# An antibody Fv against a DjlA N-terminal domain protein

The target is the co-chaperone DjlA N-terminal domain-containing protein from Bacteroidota.

Target sequence: MGLFDKVFKSAPSGDEKFTQQESFAAVALAVAGADGSVSTQEWNSIVTYIRRLRIYDNFSGPAFDKLFDKLFSKLKKEGPGALVDAAKDGLGDDLKMTAFACAVDIALADGVLEDDEKDIINQLAEALAVDEKTAISIIEVMIIKNKC

Starting antibody Fv, numbered sequentially along each chain: VH: EVQLQESGPSLVKPSQTLSLTCSVTGDSLFALSRSWIRKFPGNKLEYMGYIFFLDDTDYHPSLKSRISITRDTSKNQHYLQLSSVTTEDTATYYCANGSGDYWGEGTLVTVSA VL: DIVLTQSPATLSVTPGDSVSLSCRASQSIENDLHWYQQKSHESPRLLIKYESELMSGIPSRFSGSGSGTDFTLSINSVETEDFGMYFCQQDFSDPLTFGGGTKLEIK

Computed backbone of the complex, before any changes:
Amino acid sequence: MGLFDKVFKSAPSGDEKFTQQESFAAVALAVAGADGSVSTQEWNSIVTYIRRLRIYDNFSGPAFDKLFDKLFSKLKKEGPGALVDAAKDGLGDDLKMTAFACAVDIALADGVLEDDEKDIINQLAEALAVDEKTAISIIEVMIIKNKC
Amino acid sequence: EVQLQESGPSLVKPSQTLSLTCSVTGDSLFALSRSWIRKFPGNKLEYMGYIFFLDDTDYHPSLKSRISITRDTSKNQHYLQLSSVTTEDTATYYCANGSGDYWGEGTLVTVSA
Amino acid sequence: DIVLTQSPATLSVTPGDSVSLSCRASQSIENDLHWYQQKSHESPRLLIKYESELMSGIPSRFSGSGSGTDFTLSINSVETEDFGMYFCQQDFSDPLTFGGGTKLEIK
Repeated sequence: MGLFDKVFKSAPSGDEKFTQQESFAAVALAVAGADGSVSTQEWNSIVTYIRRLRIYDNFSGPAFDKLFDKLFSKLKKEGPGALVDAAKDGLGDDLKMTAFACAVDIALADGVLEDDEKDIINQLAEALAVDEKTAISIIEVMIIKNKC
Repeated sequence: EVQLQESGPSLVKPSQTLSLTCSVTGDSLFALSRSWIRKFPGNKLEYMGYIFFLDDTDYHPSLKSRISITRDTSKNQHYLQLSSVTTEDTATYYCANGSGDYWGEGTLVTVSA
Repeated sequence: DIVLTQSPATLSVTPGDSVSLSCRASQSIENDLHWYQQKSHESPRLLIKYESELMSGIPSRFSGSGSGTDFTLSINSVETEDFGMYFCQQDFSDPLTFGGGTKLEIK
């Protein structure tokens, strides 16, 4: 009875449910870091979106540092698909299209979509349940937006 | 590989403003916040302050009235201004990222008449 | 401000010795305690973050332990390249602070 309790059950493990704040940032980072690195332009785009989003209004600098330390570590160890998987359940339905649109915009920050970014964007559309017609429309609009 | 480099004057007169620039090159994924640290003669380190990517700052209370940390994201630089310096501000000044993974080489600044 | 008190101030050892460096916080900082090494004429180098997480590329002879207010950096079988200054640093509460340092020197 008392012998088993302390050995096994002391460590909370594997609770990977992301908050809304972690989920949005994870989506952005997964697309930006699709090839294992993030460009300065992509990072600046992520920062611009975080500055504008109301879900971050109560975040302090230290909270952001811890959030991104967690996400960069997961990206490096497990790759961008793992960020997408962790994020899909943390975004409410009303933010899934917002996150997809922002991710496509961020992926275009350096002017072109690389094959790795296209693959992650496809995975993201599936994970966030963005229908094909809507996904194509969002991608086309973001290409127009980033033309110059 | 991320690299940080301090630049600015090595000699400043008392009552002047010390101005330093930190330039960041390479992959900057791990540099979420930007900071300034100084090392006094006698090996004492002081965390002077930092600026987060949303431009919020936090300064050491003893420096609050005379320190300013700013940044220019487009140049991937951040800056230190320390006004009204005295000889007690003589130190080696380092820039670093917030998590402390990357540090500049440091620059010795001497405050002398 | 959270004060970090490091002891001893100087530790003189022979290569091959095992040593422990202490860092005591003036209040609980949970596990938000990090360890840096600084050799002569070099910049500080992060060894351990969050009390016990060894940074990539740091030899396994370095380890960290403790929590709350009492923290220890251990070096098992000191090597000649390990001599220098060691600092603890906390980021639990603003302002961020460093300990006074421990000098590890050859005997």

All structures and outcomes here are computed predictions, not laboratory measurements.

## The CDR-H1 and CDR-H2 loops

Q: How does heavy-chain F53->W alter the way the binder recognises the target?

A: Predicted recognition worsens, so the starting design remains the reference, the best design so far. In CDR-H2, F53 rests against target V47, I50, F64 and F68. With tryptophan, the binder has no reliable placement, perhaps because the larger ring fits this hydrophobic patch poorly.

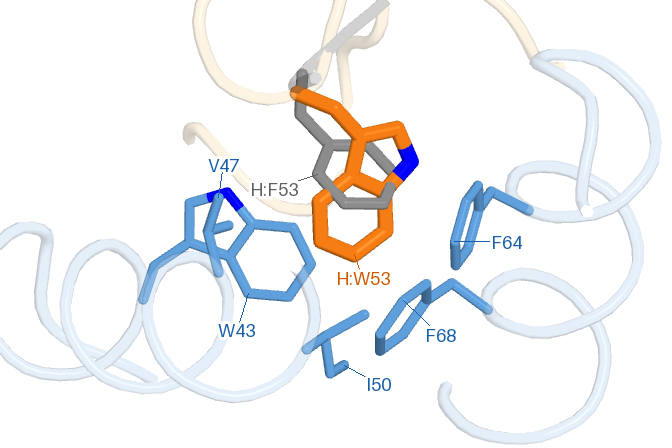
Heavy-chain F53->W, with the old side chain gray, the new one orange, and target W43, V47, I50, F64 and F68 blue. The close-ups each come from a single predicted structure, whose polar contacts are dashed; the text goes by what most predictions agree on, which may be fewer bonds.

Q: How would heavy-chain R34->W and L54->F change the interaction?

A: They are predicted to weaken it, and neither is kept. R34, in CDR-H1, makes no lasting contact. L54, in CDR-H2, lies against target I50, R51 and F64, with a backbone hydrogen bond to R51. The variant's position is uncertain, and neither substitution can be blamed alone.

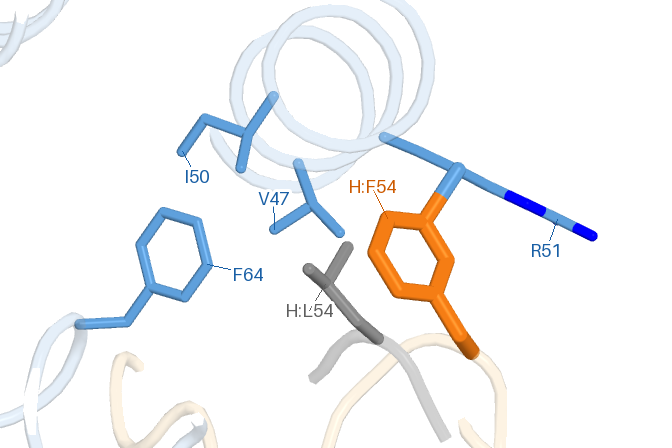
Heavy-chain L54->F beside target V47, I50, R51 and F64.

Q: Do heavy-chain L29->Y and R34->L hurt or help binding?

A: Neither: predicted binding is similar, and the reference stands. The binder shifts, and position 29 in CDR-H1 trades leucine's contacts with target S37 and V38 for tyrosine's contact with target F72, plausibly an even exchange. Heavy-chain position 34 still has no stable partner.

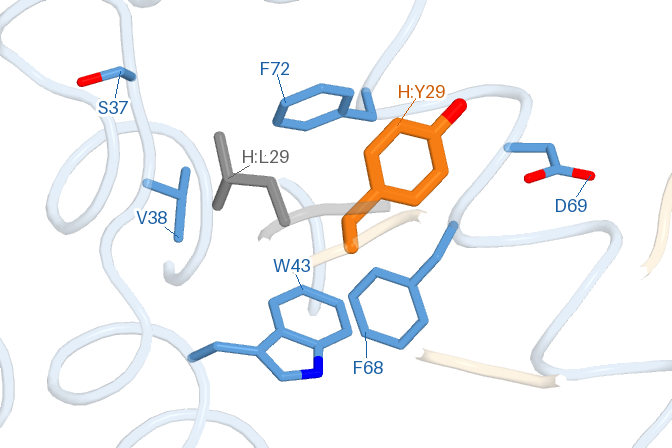
Heavy-chain L29->Y with target S37, V38, W43 and F72.

Q: Do heavy-chain D55->P and light-chain K49->R reduce affinity?

A: Yes, predicted affinity decreases, and both are dropped. D55, in CDR-H2, forms a salt bridge with target R51, while the framework residue K49 only grazes target D69. The variant cannot be placed reliably. Proline removes the charge and may distort the loop, but its effect cannot be separated from the arginine's.

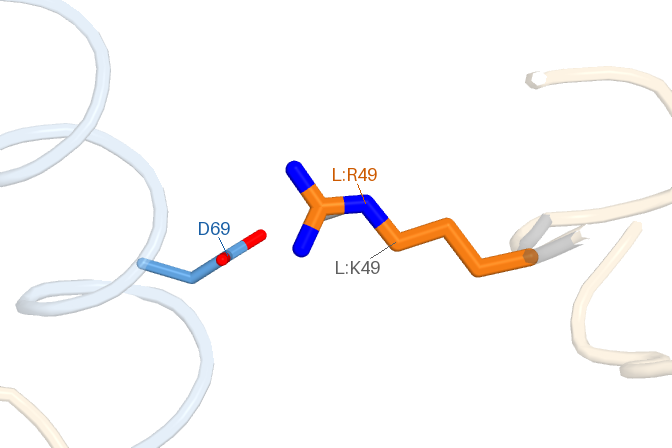
Light-chain K49->R near target D69, with the variant laid onto the reference's pose.

Q: Do heavy-chain D27->T and L29->F leave binding intact?

A: No, they impair modelled binding and are discarded. Within CDR-H1, D27 has no regular partner, whereas L29 meets target S37 and V38. No dependable pose emerges to explain the loss. Since tyrosine is tolerated at position 29, bulk alone seems an unlikely cause.

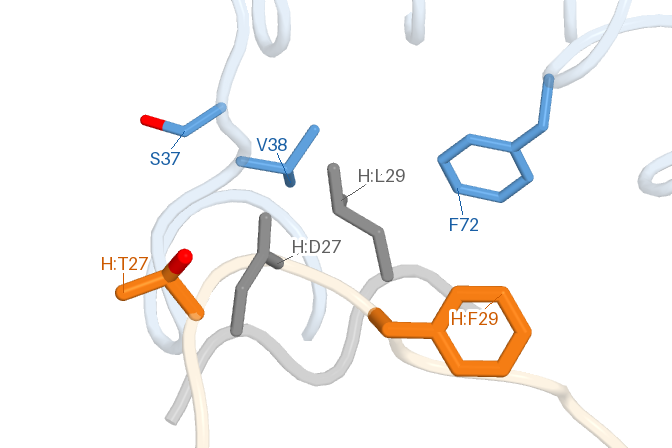
Heavy-chain D27->T and L29->F with target S37, V38 and F72.

Q: True or false: the heavy-chain L29->N variant binds less tightly than the reference.

A: True, by prediction, so leucine stays. The variant's placement is unresolved, but a polar amide is probably a poor replacement for leucine against the nonpolar target V38.

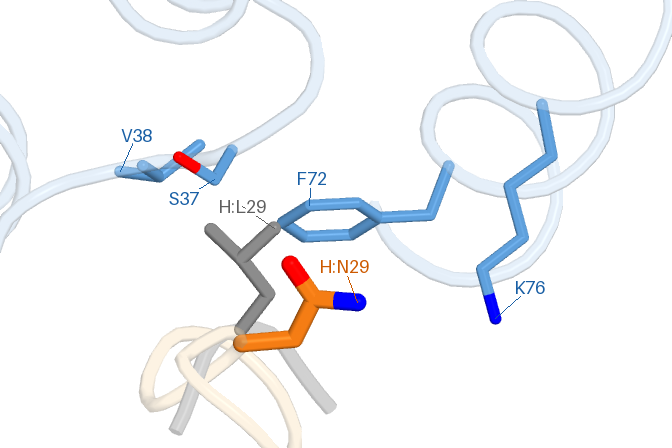
Heavy-chain L29->N with target S37, V38, F72 and K76.

Q: How does heavy-chain L54->Y alter recognition?

A: Predicted recognition worsens, and the reference holds. Leucine's contacts with target I50, R51 and F64 give way to an uncertain pose. Tyrosine's ring or its hydroxyl may be hard to accommodate as this reference sits on the target.

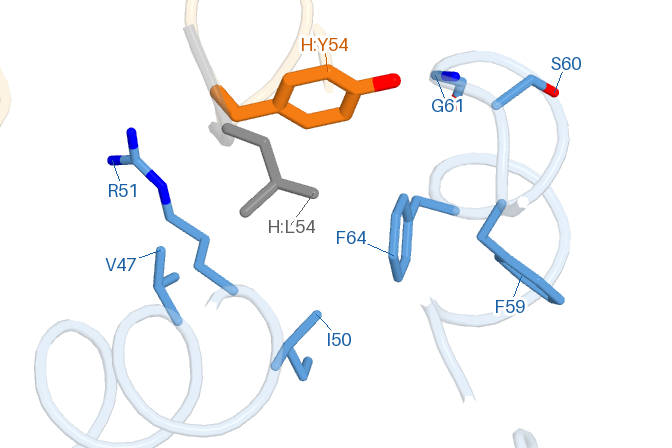
Heavy-chain L54->Y beside target V47, I50, R51 and F64.

## Around the target's charged side chains

Q: How would heavy-chain L32->W and light-chain D32->E change the interaction?

A: They are predicted to weaken it greatly, and neither is retained. Heavy-chain L32, in CDR-H1, nestles against target W43 and F68, while light-chain D32, in CDR-L1, forms a salt bridge with target K66. The variant finds no convincing position. Tryptophan could crowd the aromatic patch, or the longer glutamate could misalign the charge pair.

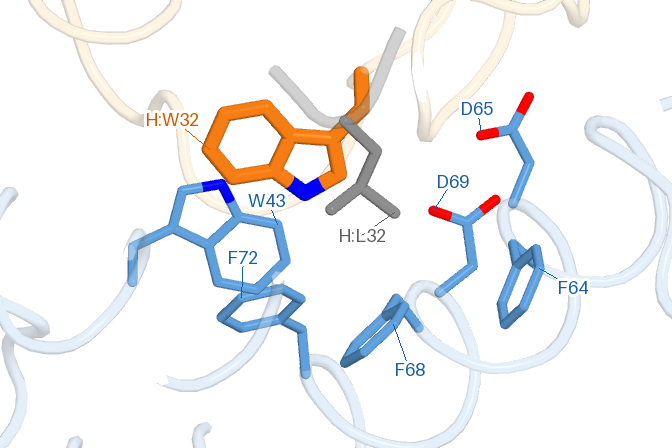
Heavy-chain L32->W among target W43, F64, D65, F68 and F72.

Q: Does heavy-chain D55->E hurt or help binding?

A: Neither, in the prediction, so aspartate stays. Glutamate keeps the charge but loses the salt bridge to target R51, while heavy-chain A31 gains contact with target F72. Either the bridge contributes little or the new packing offsets its loss.

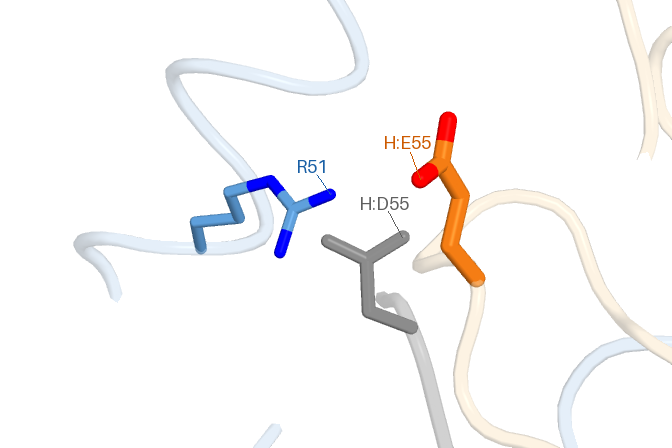
Heavy-chain D55->E near target R51.

Q: Does heavy-chain S33->T reduce affinity?

A: No, predicted affinity rises sharply, and this variant becomes the reference. Serine, in CDR-H1, hydrogen-bonds to target D65. Threonine keeps that bond, adds a backbone hydrogen bond to D65, and presses against target G61 and D65. Its extra methyl group plausibly fills space while preserving the hydroxyl.

The binder also shifts. Light-chain N31 now hydrogen-bonds to target K66, and light-chain L96 meets target P62. Heavy-chain F53 exchanges target F68 for R51, and heavy-chain L54 loses its backbone hydrogen bond to that arginine.

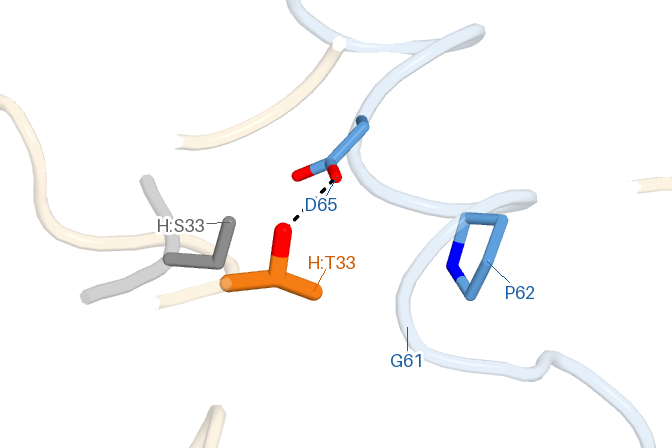
Heavy-chain S33->T with target G61, P62 and D65.

Q: Do heavy-chain T33->V and light-chain D32->E leave binding intact?

A: No, they severely impair predicted binding, and both are rejected. Valine has threonine's shape and still touches target G61 and D65, but it lacks the hydroxyl, and both hydrogen bonds to D65 disappear. Glutamate only brushes target K66, which loses its salt bridge and its hydrogen bond with light-chain N31. These polar links probably matter, though each substitution's share is unknown.

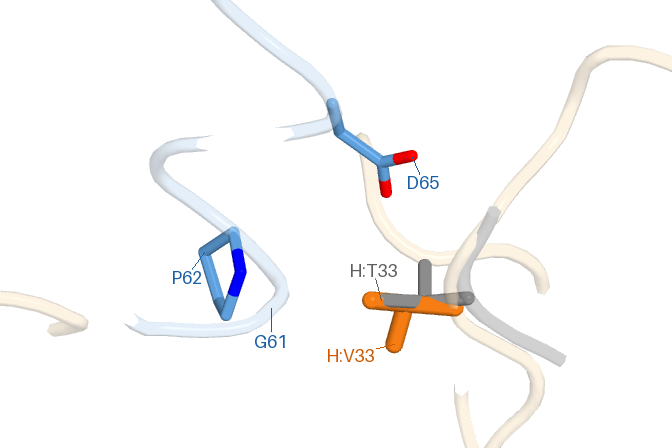
Heavy-chain T33->V with target G61, P62 and D65.

## Heavy-chain loops along the target's helices

Q: True or false: the variant with heavy-chain L54->F and S99->I binds less tightly than the reference.

A: False; it is predicted to bind more tightly, and both substitutions enter the reference. Leucine touches only target R51, whereas phenylalanine spans V47, T48 and R51. Position 99, in CDR-H3, just skims target D65 before and after. Heavy-chain F30 gains packing with target V38, as does light-chain D32 with target K66, while heavy-chain F53 leaves target R51.

The ring's wider reach may help, but no variant isolates it. Its earlier setback comes with a different partner substitution and before the binder's shift, so context may matter.

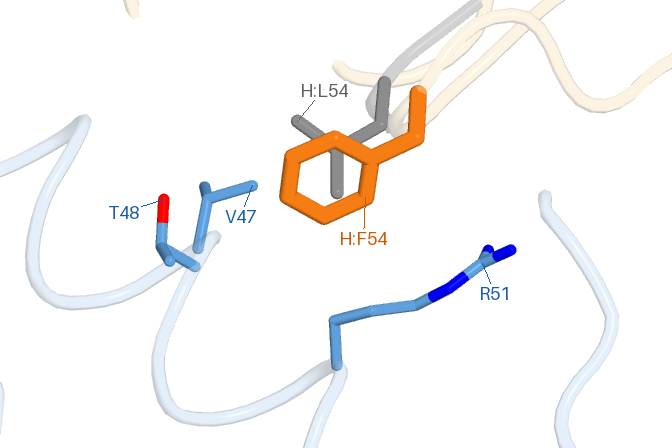
Heavy-chain L54->F beside target V47, T48 and R51.

Q: How does heavy-chain A31->G alter recognition?

A: Predicted recognition is essentially unchanged, and alanine remains. This CDR-H1 residue has no persistent contact, and glycine only grazes target D65, so the methyl group seems dispensable.

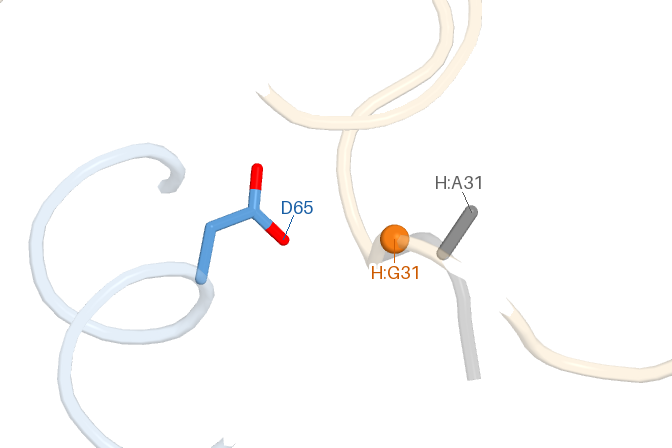
Heavy-chain A31->G near target D65.

Q: How would heavy-chain Y50->N change the interaction?

A: It is expected to weaken it greatly, so tyrosine stays. In CDR-H2, Y50 covers target G61 and P62 and hydrogen-bonds to the G61 backbone. The variant has no trustworthy pose. Asparagine is probably too short to reach that backbone, and it offers no ring to lie against the proline.

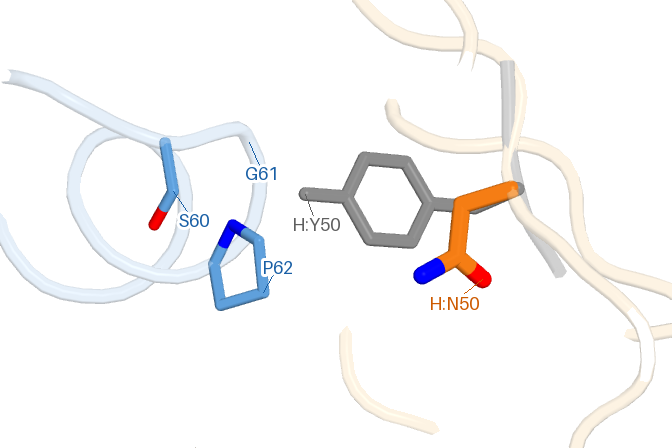
Heavy-chain Y50->N with target S60, G61 and P62, the variant laid onto the reference's pose.

Q: Does heavy-chain L32->F hurt or help binding?

A: It helps predicted binding and joins the reference. Phenylalanine retains leucine's contacts with target W43, F64 and F68 and the backbone hydrogen bond to D65, while trading packing against D65 for V47. A single flat ring appears to suit this aromatic patch.

Nearby, heavy-chain S28 gains a hydrogen bond to target T40. Heavy-chain F52 and F53 pick up target F64 and R51 respectively, while heavy-chain F54 gives up target V47.

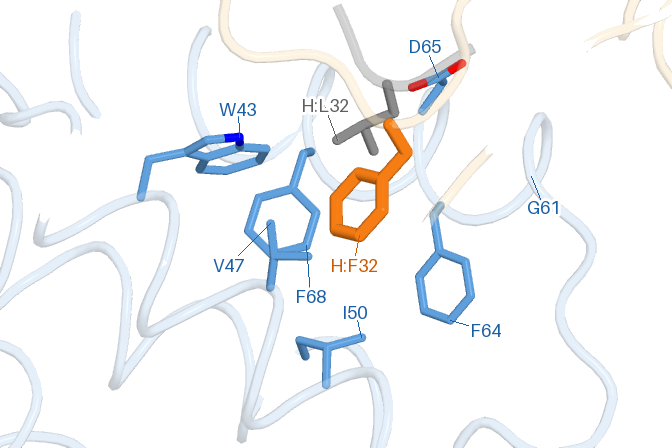
Heavy-chain L32->F among target W43, V47, F64, D65 and F68.

Q: Do heavy-chain L29->Y and G100->L reduce affinity?

A: No, computed affinity seems steady, and neither is adopted. Neither position 29 nor position 100, in CDR-H3, holds a contact before or after. Elsewhere, gains and losses may cancel. Heavy-chain F30 meets target T40, and heavy-chain I99 meets target D65 and K66. However, heavy-chain S28 and light-chain N31 lose their hydrogen bonds, and heavy-chain F52 leaves target S60.

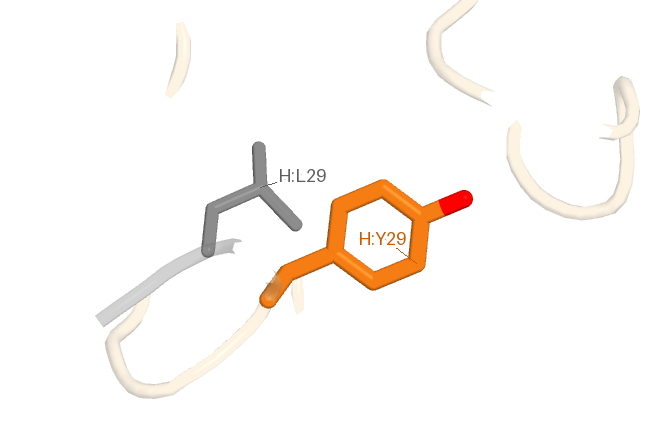
Heavy-chain L29->Y, with no target residue close enough to draw.

Q: Does heavy-chain L29->Y alone leave binding intact?

A: Yes, predicted binding is essentially untouched, and the reference stands. Neither side chain engages the target steadily. Heavy-chain A31 gains target W43 and F72, while heavy-chain F32 trades packing with target W43 for D65. Heavy-chain F30 loses target F72, and heavy-chain S28 loses its bond to target T40. The loop seems merely to redistribute its contacts.

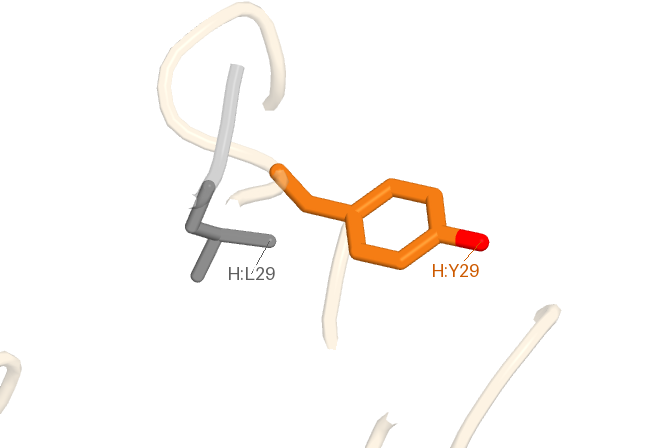
Heavy-chain L29->Y on its own, with no target residue near enough to show.

## The whole interface

The best design carries heavy-chain L32->F, S33->T, L54->F and S99->I, with the light chain unchanged. It is predicted to bind far better than the start, and its interface is modelled with confidence.

Final sequence: VH: EVQLQESGPSLVKPSQTLSLTCSVTGDSLFAFTRSWIRKFPGNKLEYMGYIFFFDDTDYHPSLKSRISITRDTSKNQHYLQLSSVTTEDTATYYCANGIGDYWGEGTLVTVSA VL: DIVLTQSPATLSVTPGDSVSLSCRASQSIENDLHWYQQKSHESPRLLIKYESELMSGIPSRFSGSGSGTDFTLSINSVETEDFGMYFCQQDFSDPLTFGGGTKLEIK

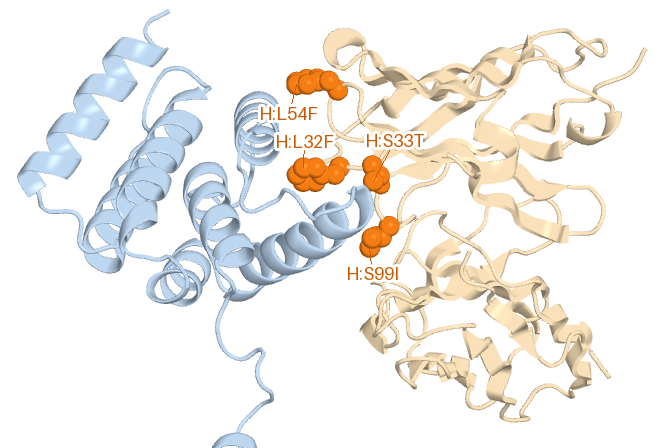
The final complex, with the target pale blue, the binder pale orange, and side chains that differ from the start as orange spheres.

The predictions favor hydrophobic rings across the target's helices, anchored by well-placed polar groups. Heavy-chain position 33 does best with threonine, which combines packing with hydrogen bonds to target D65. Phenylalanines at heavy-chain 32 and 53 together cover target W43, V47, I50, F64 and F68, flanked by heavy-chain F30 and F52. Heavy-chain Y50 supplies a ring against target G61 and P62. Heavy-chain F54 and I99 are supported only as a pair. Light-chain N31 and D32 provide polar partners for target K66, and light-chain K49 pairs with target D69.

The predictions disfavor tryptophan at heavy-chain 53 and asparagine at heavy-chain 50, along with asparagine at heavy-chain 29 and tyrosine at heavy-chain 54 in the starting design. Heavy-chain W32, V33 and P55 and light-chain E32 also deserve caution, although they appear only in paired substitutions. Heavy-chain G31, E55 and Y29 are tolerated where tried, but bring no predicted gain.